An aspartate on a helix, beside an otherwise largely nonpolar stretch of loop and strand, was the most distinctive residue of the site. The target was a FeoA domain protein from Planctomycetaceae, possibly one domain of a longer chain, and the binder was a 90-residue helical minibinder. All structures and effects here were computed, so each verdict reflects a prediction and no assay.

Target: MISRTPVLPLDLLQRDEQARIVDVAGPADSVHRLDEMGVRPGVVIRLIRPGSPCILTVGETRLSLRPAEGASILVEPLQG

Starting design: SMIERAVEGVIQAFWRVASPPDRHDLGNLARHLRHVLAKGELIAALALVRVYKRQSDSPAFVRFAEELERMILAEMRRAERRARGLPPPQ

The binder's second helix lay along the target's N-terminal loop and reached that aspartate, D11. Its third helix covered the target's V7 and the strands carrying V22, D23, A25 and L74. Each variant was made from the running best, initially the starting design, and every mutation was in the binder.

The first variant combined A44→G, Y52→L and R54→P. Y52 had rested on the target's V7 and hydrogen-bonded to its backbone, while A44 and R54 only grazed the target's S72 and V22, respectively. The set was predicted to be very harmful, and no reliable pose emerged. Leucine lacks tyrosine's hydroxyl, and glycine and proline both tend to destabilize helices, so any of the three could have contributed.

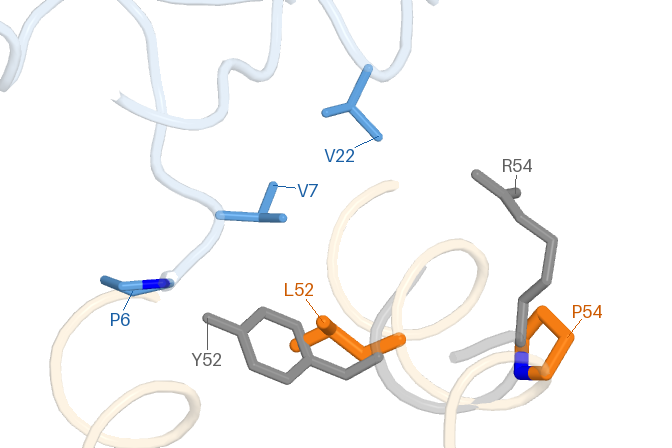
Y52→L and R54→P, laid onto the earlier pose near target P6, V7 and V22, with old side chains gray, new ones orange and target residues blue. The close-ups each come from a single predicted structure, whose polar contacts are dashed; some don't hold up in repeat predictions, and the text doesn't count them.

K39→A, I43→N and L48→K came next. K39 had formed a salt bridge with the target's D11, I43 had covered its A25, G26 and G70, and L48 had met its L74. The result was a large predicted loss, with no dependable placement of the binder. An ion pair had been removed and nonpolar side chains made polar, but those costs could not be separated.

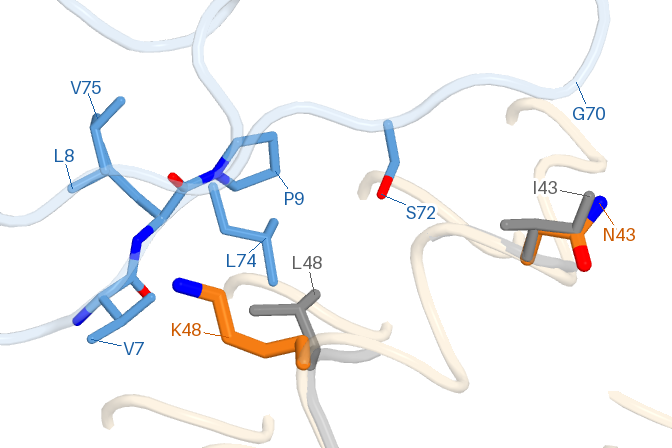
I43→N and L48→K, laid onto the earlier pose near target P9, G70 and L74.

Tyrosines entered through H35→Y, R54→Y and Q55→Y. On the target, H35 had hydrogen-bonded to D11 and touched L12, R54 had brushed V22, and Q55 had lain against R4 with a backbone hydrogen bond. This variant was far inferior by the score and could not be docked with confidence. The bulky rings may have been hard to accommodate.

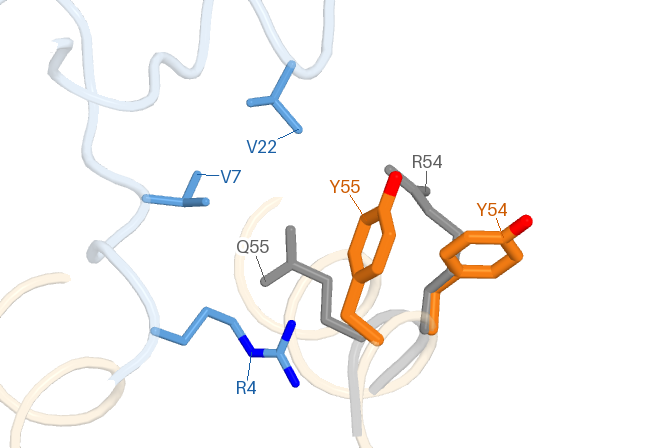
Q55→Y and R54→Y, laid onto the earlier pose near target R4, V7 and V22.

H35→M, K39→D and R54→Q replaced the hydrogen-bond and salt-bridge partners of the target's D11, along with the arginine skimming its V22. Together they were predicted to be strongly deleterious, leaving the pose uncertain. Methionine is a poor partner for a carboxylate and aspartate would repel one, which offered a plausible explanation.

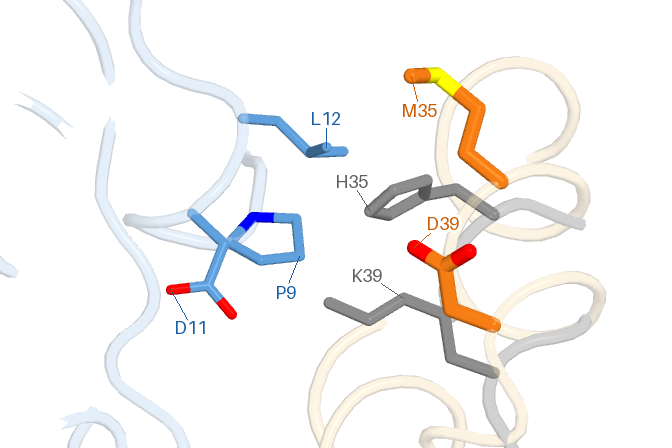
H35→M and K39→D beside target P9, D11 and L12.

N28→G, made alone, removed a side chain that had leaned on the target's P6. It was predicted to be harmful. G28 kept no consistent contact with the target, so the cost probably came from lost packing, a more flexible second helix, or both.

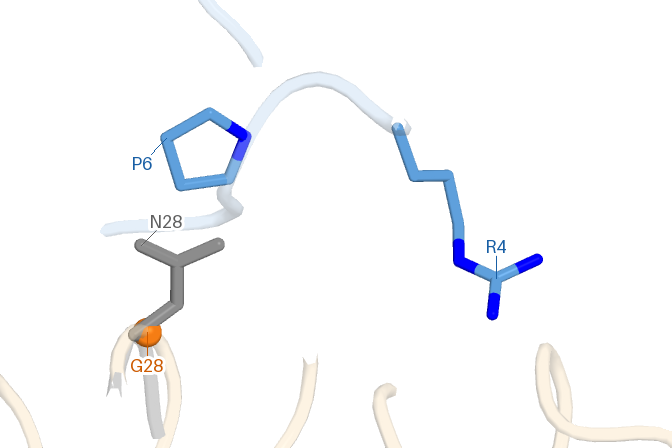
N28→G near target R4 and P6.

K39→F put an aromatic ring in place of the lysine paired with the target's D11. A large predicted loss followed. F39 found no lasting contact, and the binder's H35 also lost its hydrogen bond to D11. This single mutation suggested that the positive charge mattered and that the lysine helped keep the neighboring histidine engaged.

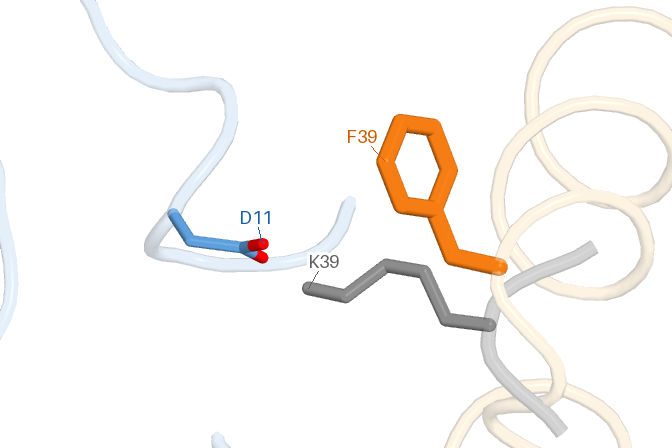
K39→F beside target D11.

Another variant carried H24→N, H35→L and I43→R. H24 had touched the target's S3, H35 its D11 and L12, and I43 its A25, G26 and G70. The combination was predicted to be highly deleterious, and the binder shifted. N24 just reached the target's R4, L35 retained only L12, and R43 retained only G70. The binder's H32, L48 and V51 came away from the target's P9, L74 and V22, respectively. The damage thus spread beyond the mutated positions, with no single cause identifiable.

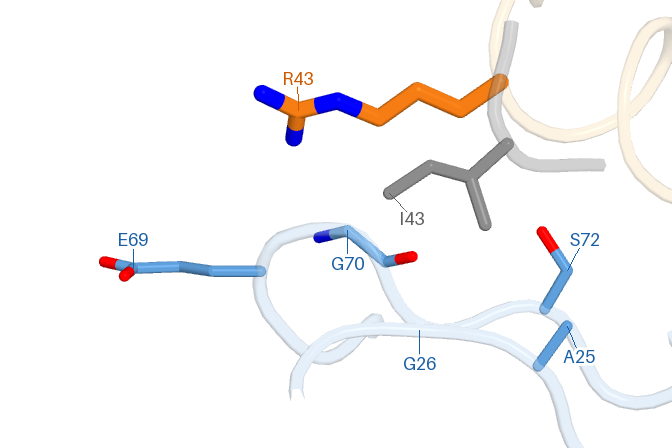
I43→R near target A25, G26, E69 and G70.

V36→A, A47→R and Y52→K were tried together. V36 had sat against the target's P9, A47 had lightly touched its D23, A25, S72 and L74, and Y52 had held its V7. By the score, the variant was much inferior, and it yielded no trustworthy pose. Long, charged side chains were perhaps ill suited to a small space at 47 and a nonpolar partner at 52.

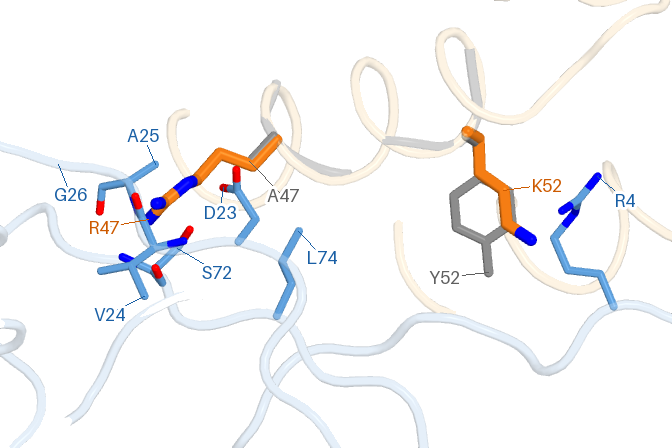
A47→R and Y52→K, laid onto the earlier pose near target R4, D23, A25 and L74.

In the variant with H32→L, V36→W and A44→S, the original H32 had hydrogen-bonded to the target's V7 backbone and contacted its L8 and P9. V36 had also met that proline, and A44 had grazed the target's S72. The predicted loss was severe, and the binder's position was unresolved. Tryptophan may have crowded the proline, although its effect was not isolated.

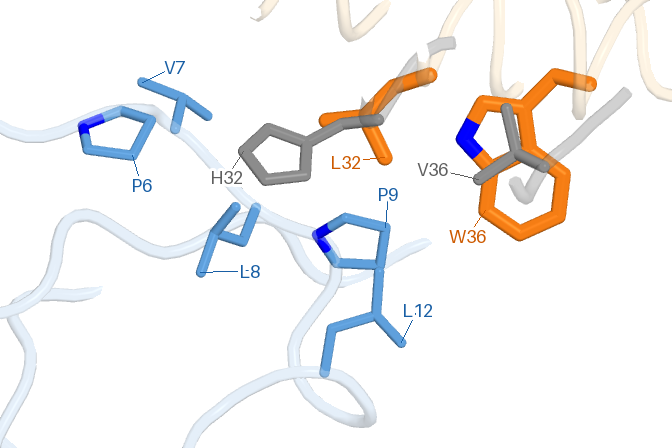
H32→L and V36→W near target V7, L8, P9 and L12.

I43→T, A47→E and Y52→D altered third-helix residues that had faced, respectively, the target's A25, G26 and G70, its strands around D23 and L74, and its V7. These mutations were predicted to be very harmful, and no convincing complex formed. Carboxylates are costly to bury, and the glutamate may also have been repelled by the target's D23.

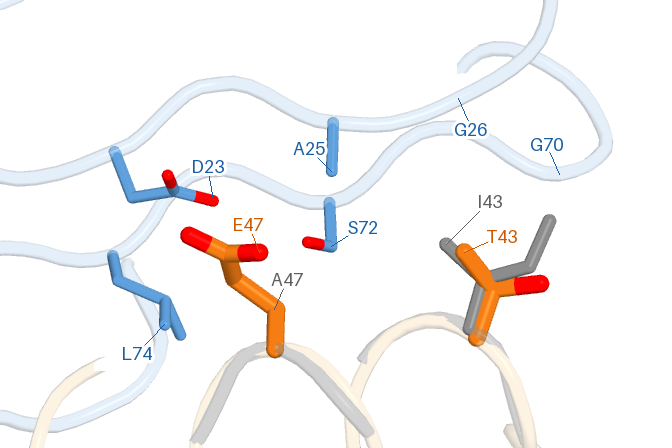
I43→T and A47→E, laid onto the earlier pose near target D23, A25, G70 and L74.

H24→N was then combined with A47→L and V51→I. H24 had contacted the target's S3, A47 had skimmed its strands, and V51 had nestled against its V7, V22 and D23. The outcome was a heavy predicted loss without a settled pose. Both third-helix mutations stayed nonpolar but added volume, hinting at a tight fit, though H24→N could have shared the blame.

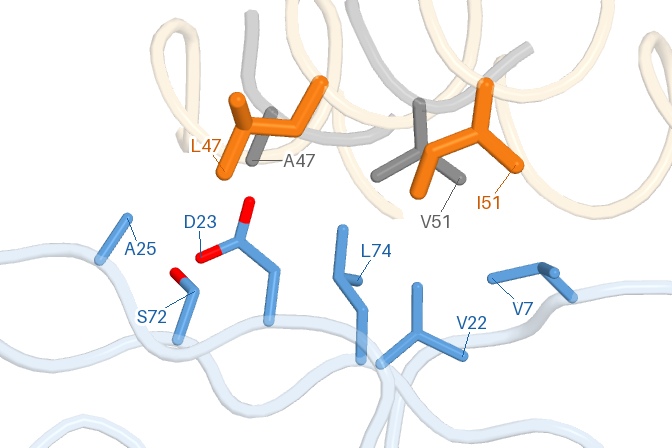
V51→I and A47→L near target V7, V22, D23 and L74.

I43→L, L48→Y and Y52→F changed the residues lying against the target's A25 region, L74 and V7. The variant proved far inferior by the score, with no credible docking. Despite the family resemblances, isoleucine's branching had moved, a ring had replaced leucine, and the hydroxyl at 52 was gone. Hydrophobic character alone was apparently insufficient.

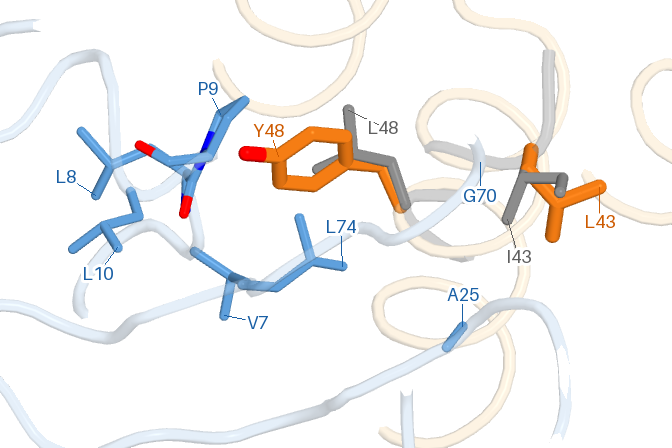
I43→L and L48→Y, laid onto the earlier pose near target P9, A25 and L74.

V36→I, A47→M and L48→Y enlarged the valine on the target's P9, the alanine over its strands and the leucine on its L74. This was predicted to be strongly deleterious, and the model could not place the binder reliably. Overfilling the interface was a reasonable explanation, though not one traceable to a particular position.

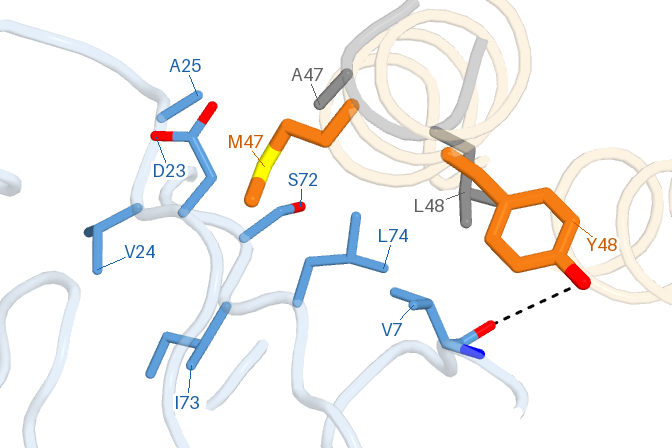
A47→M and L48→Y near target V7, D23, A25 and L74.

V10→P, S19→N and P21→E lay in the binder's first helix, the following loop and the start of its second helix. None of the old residues had touched the target consistently. The trio was predicted to be beneficial and became the running best, so all three mutations were carried forward. The new residues made no stable target contacts either, leaving the gain unexplained by contacts. A change in how the binder presented its helices was one possibility.

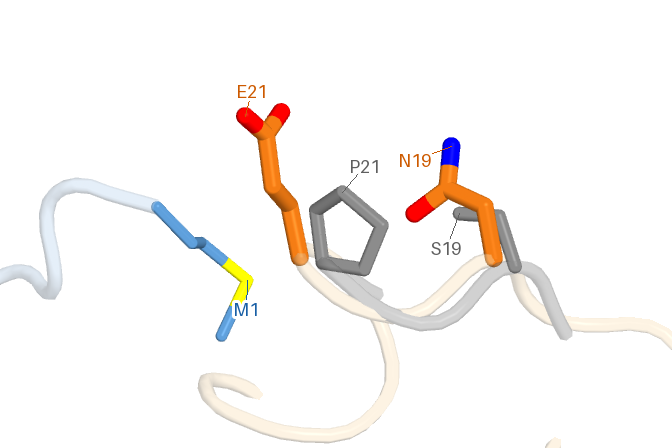
P21→E and S19→N, shown with target M1.

H32→A shortened a histidine that, in this running best, lay against the target's L8 and P9. It brought a predicted gain and was kept. A32 only grazed the target's V7, P9 and L12, but the binder's H35 now pressed against D11 and its L48 reached P9. Meanwhile, the binder's I43 and V51 let go of the target's G26 and D23, respectively. The small, helix-favoring alanine probably allowed neighboring side chains to settle closer around the proline and the aspartate.

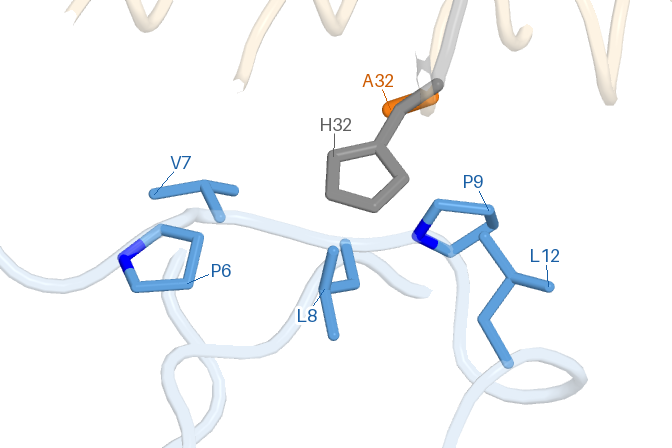
H32→A near target V7, L8, P9 and L12.

A47→Y introduced a ring where alanine had made only glancing contact with the target's D23, A25 and L74. It was predicted to be very harmful. Y47 did lie against D23 and A25, and the binder's R54 gained a salt bridge to D23, but its L48 lost both P9 and L74 of the target. The ring seemed to wedge the helix away from its nonpolar seat, consistent with the losses in every other variant that enlarged position 47.

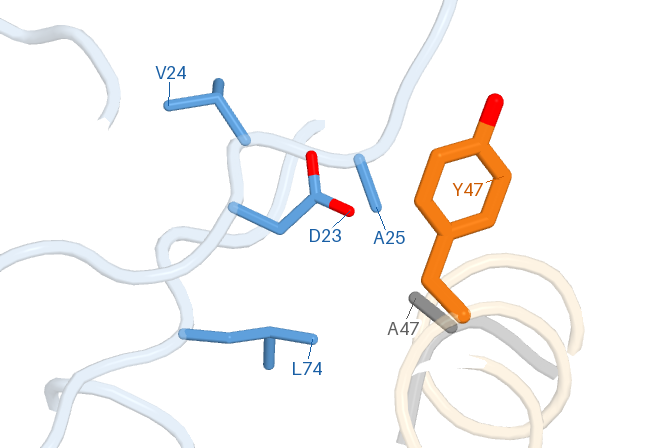
A47→Y near target D23, A25 and L74.

S56→T added a methyl group to a loop residue at the fringe of the target's R4. The mutation was predicted to be neutral, and the running best kept its serine. T56 touched R4 just as faintly, suggesting that this edge position had room for a small change.

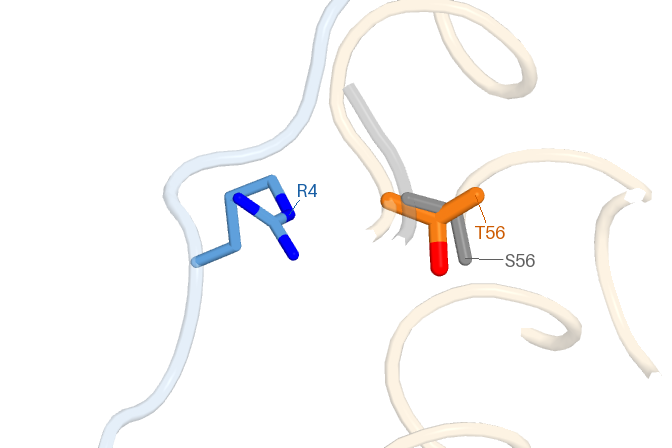
S56→T beside target R4.

H35→Q, I43→L and Y52→K replaced the histidine on the target's D11 and L12, the isoleucine on its A25 and the tyrosine on its V7. The predicted loss was large, and no well-defined pose remained. Glutamine and lysine can donate hydrogen bonds, but may not have reproduced the packing of the rings. Their effects could not be separated from that of I43→L.

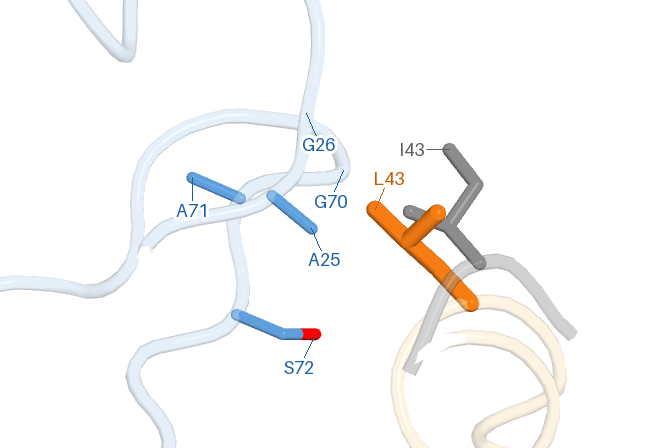
I43→L near target A25, G26, G70 and S72.

L48→N put an amide of similar size in place of the leucine bridging the target's V7, P9 and L74. It was far inferior by the score. N48 retained only L74. The binder's I43, A47 and V51 picked up the target's G26, L74 and D23, respectively, without making up the deficit. A polar group was probably a poor match for this hydrophobic patch, as the earlier variant containing L48→K had also hinted.

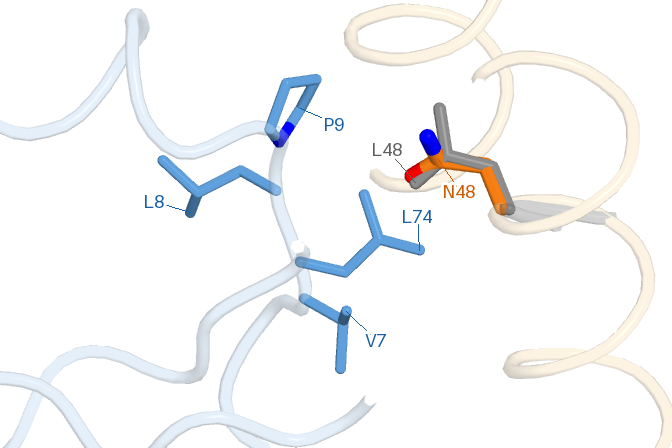
L48→N near target V7, P9 and L74.

The overall best design carried V10→P, S19→N, P21→E and H32→A. It was far superior to the start by the score, and its interface was predicted with confidence.

Final design: SMIERAVEGPIQAFWRVANPEDRHDLGNLARALRHVLAKGELIAALALVRVYKRQSDSPAFVRFAEELERMILAEMRRAERRARGLPPPQ

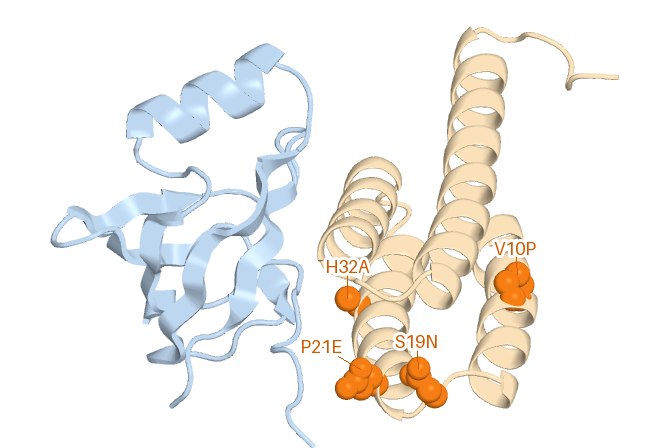
The final complex, with the target pale blue, the binder pale orange and side chains differing from the start as orange spheres.

The predictions favored a binder that paired a snug nonpolar surface with polar partners for the target's D11. Single mutations gave the clearest support for leucine at binder position 48 against the target's V7, P9 and L74, a positively charged lysine at 39 against D11, and small alanines at 32 and 47. They also favored asparagine over glycine at 28, beside the target's P6.

Other preferences rested on the final structure and on combined mutations, and were less certain. The binder's H35 supplied a hydrogen bond to the target's D11, and its Y52 offered both a ring and a hydrogen bond to V7. Its branched V36, I43 and V51 covered the target's P9, A25 and V7/V22, respectively. Its H24, D25 and Q55 held the target's R4, with the unmutated D25 forming a salt bridge. The predictions argued against extra bulk at 47, polar groups in the hydrophobic patch, loss of the partners for D11, and glycine in the contacting helices. New contacts did not pay when they displaced the packing around L48.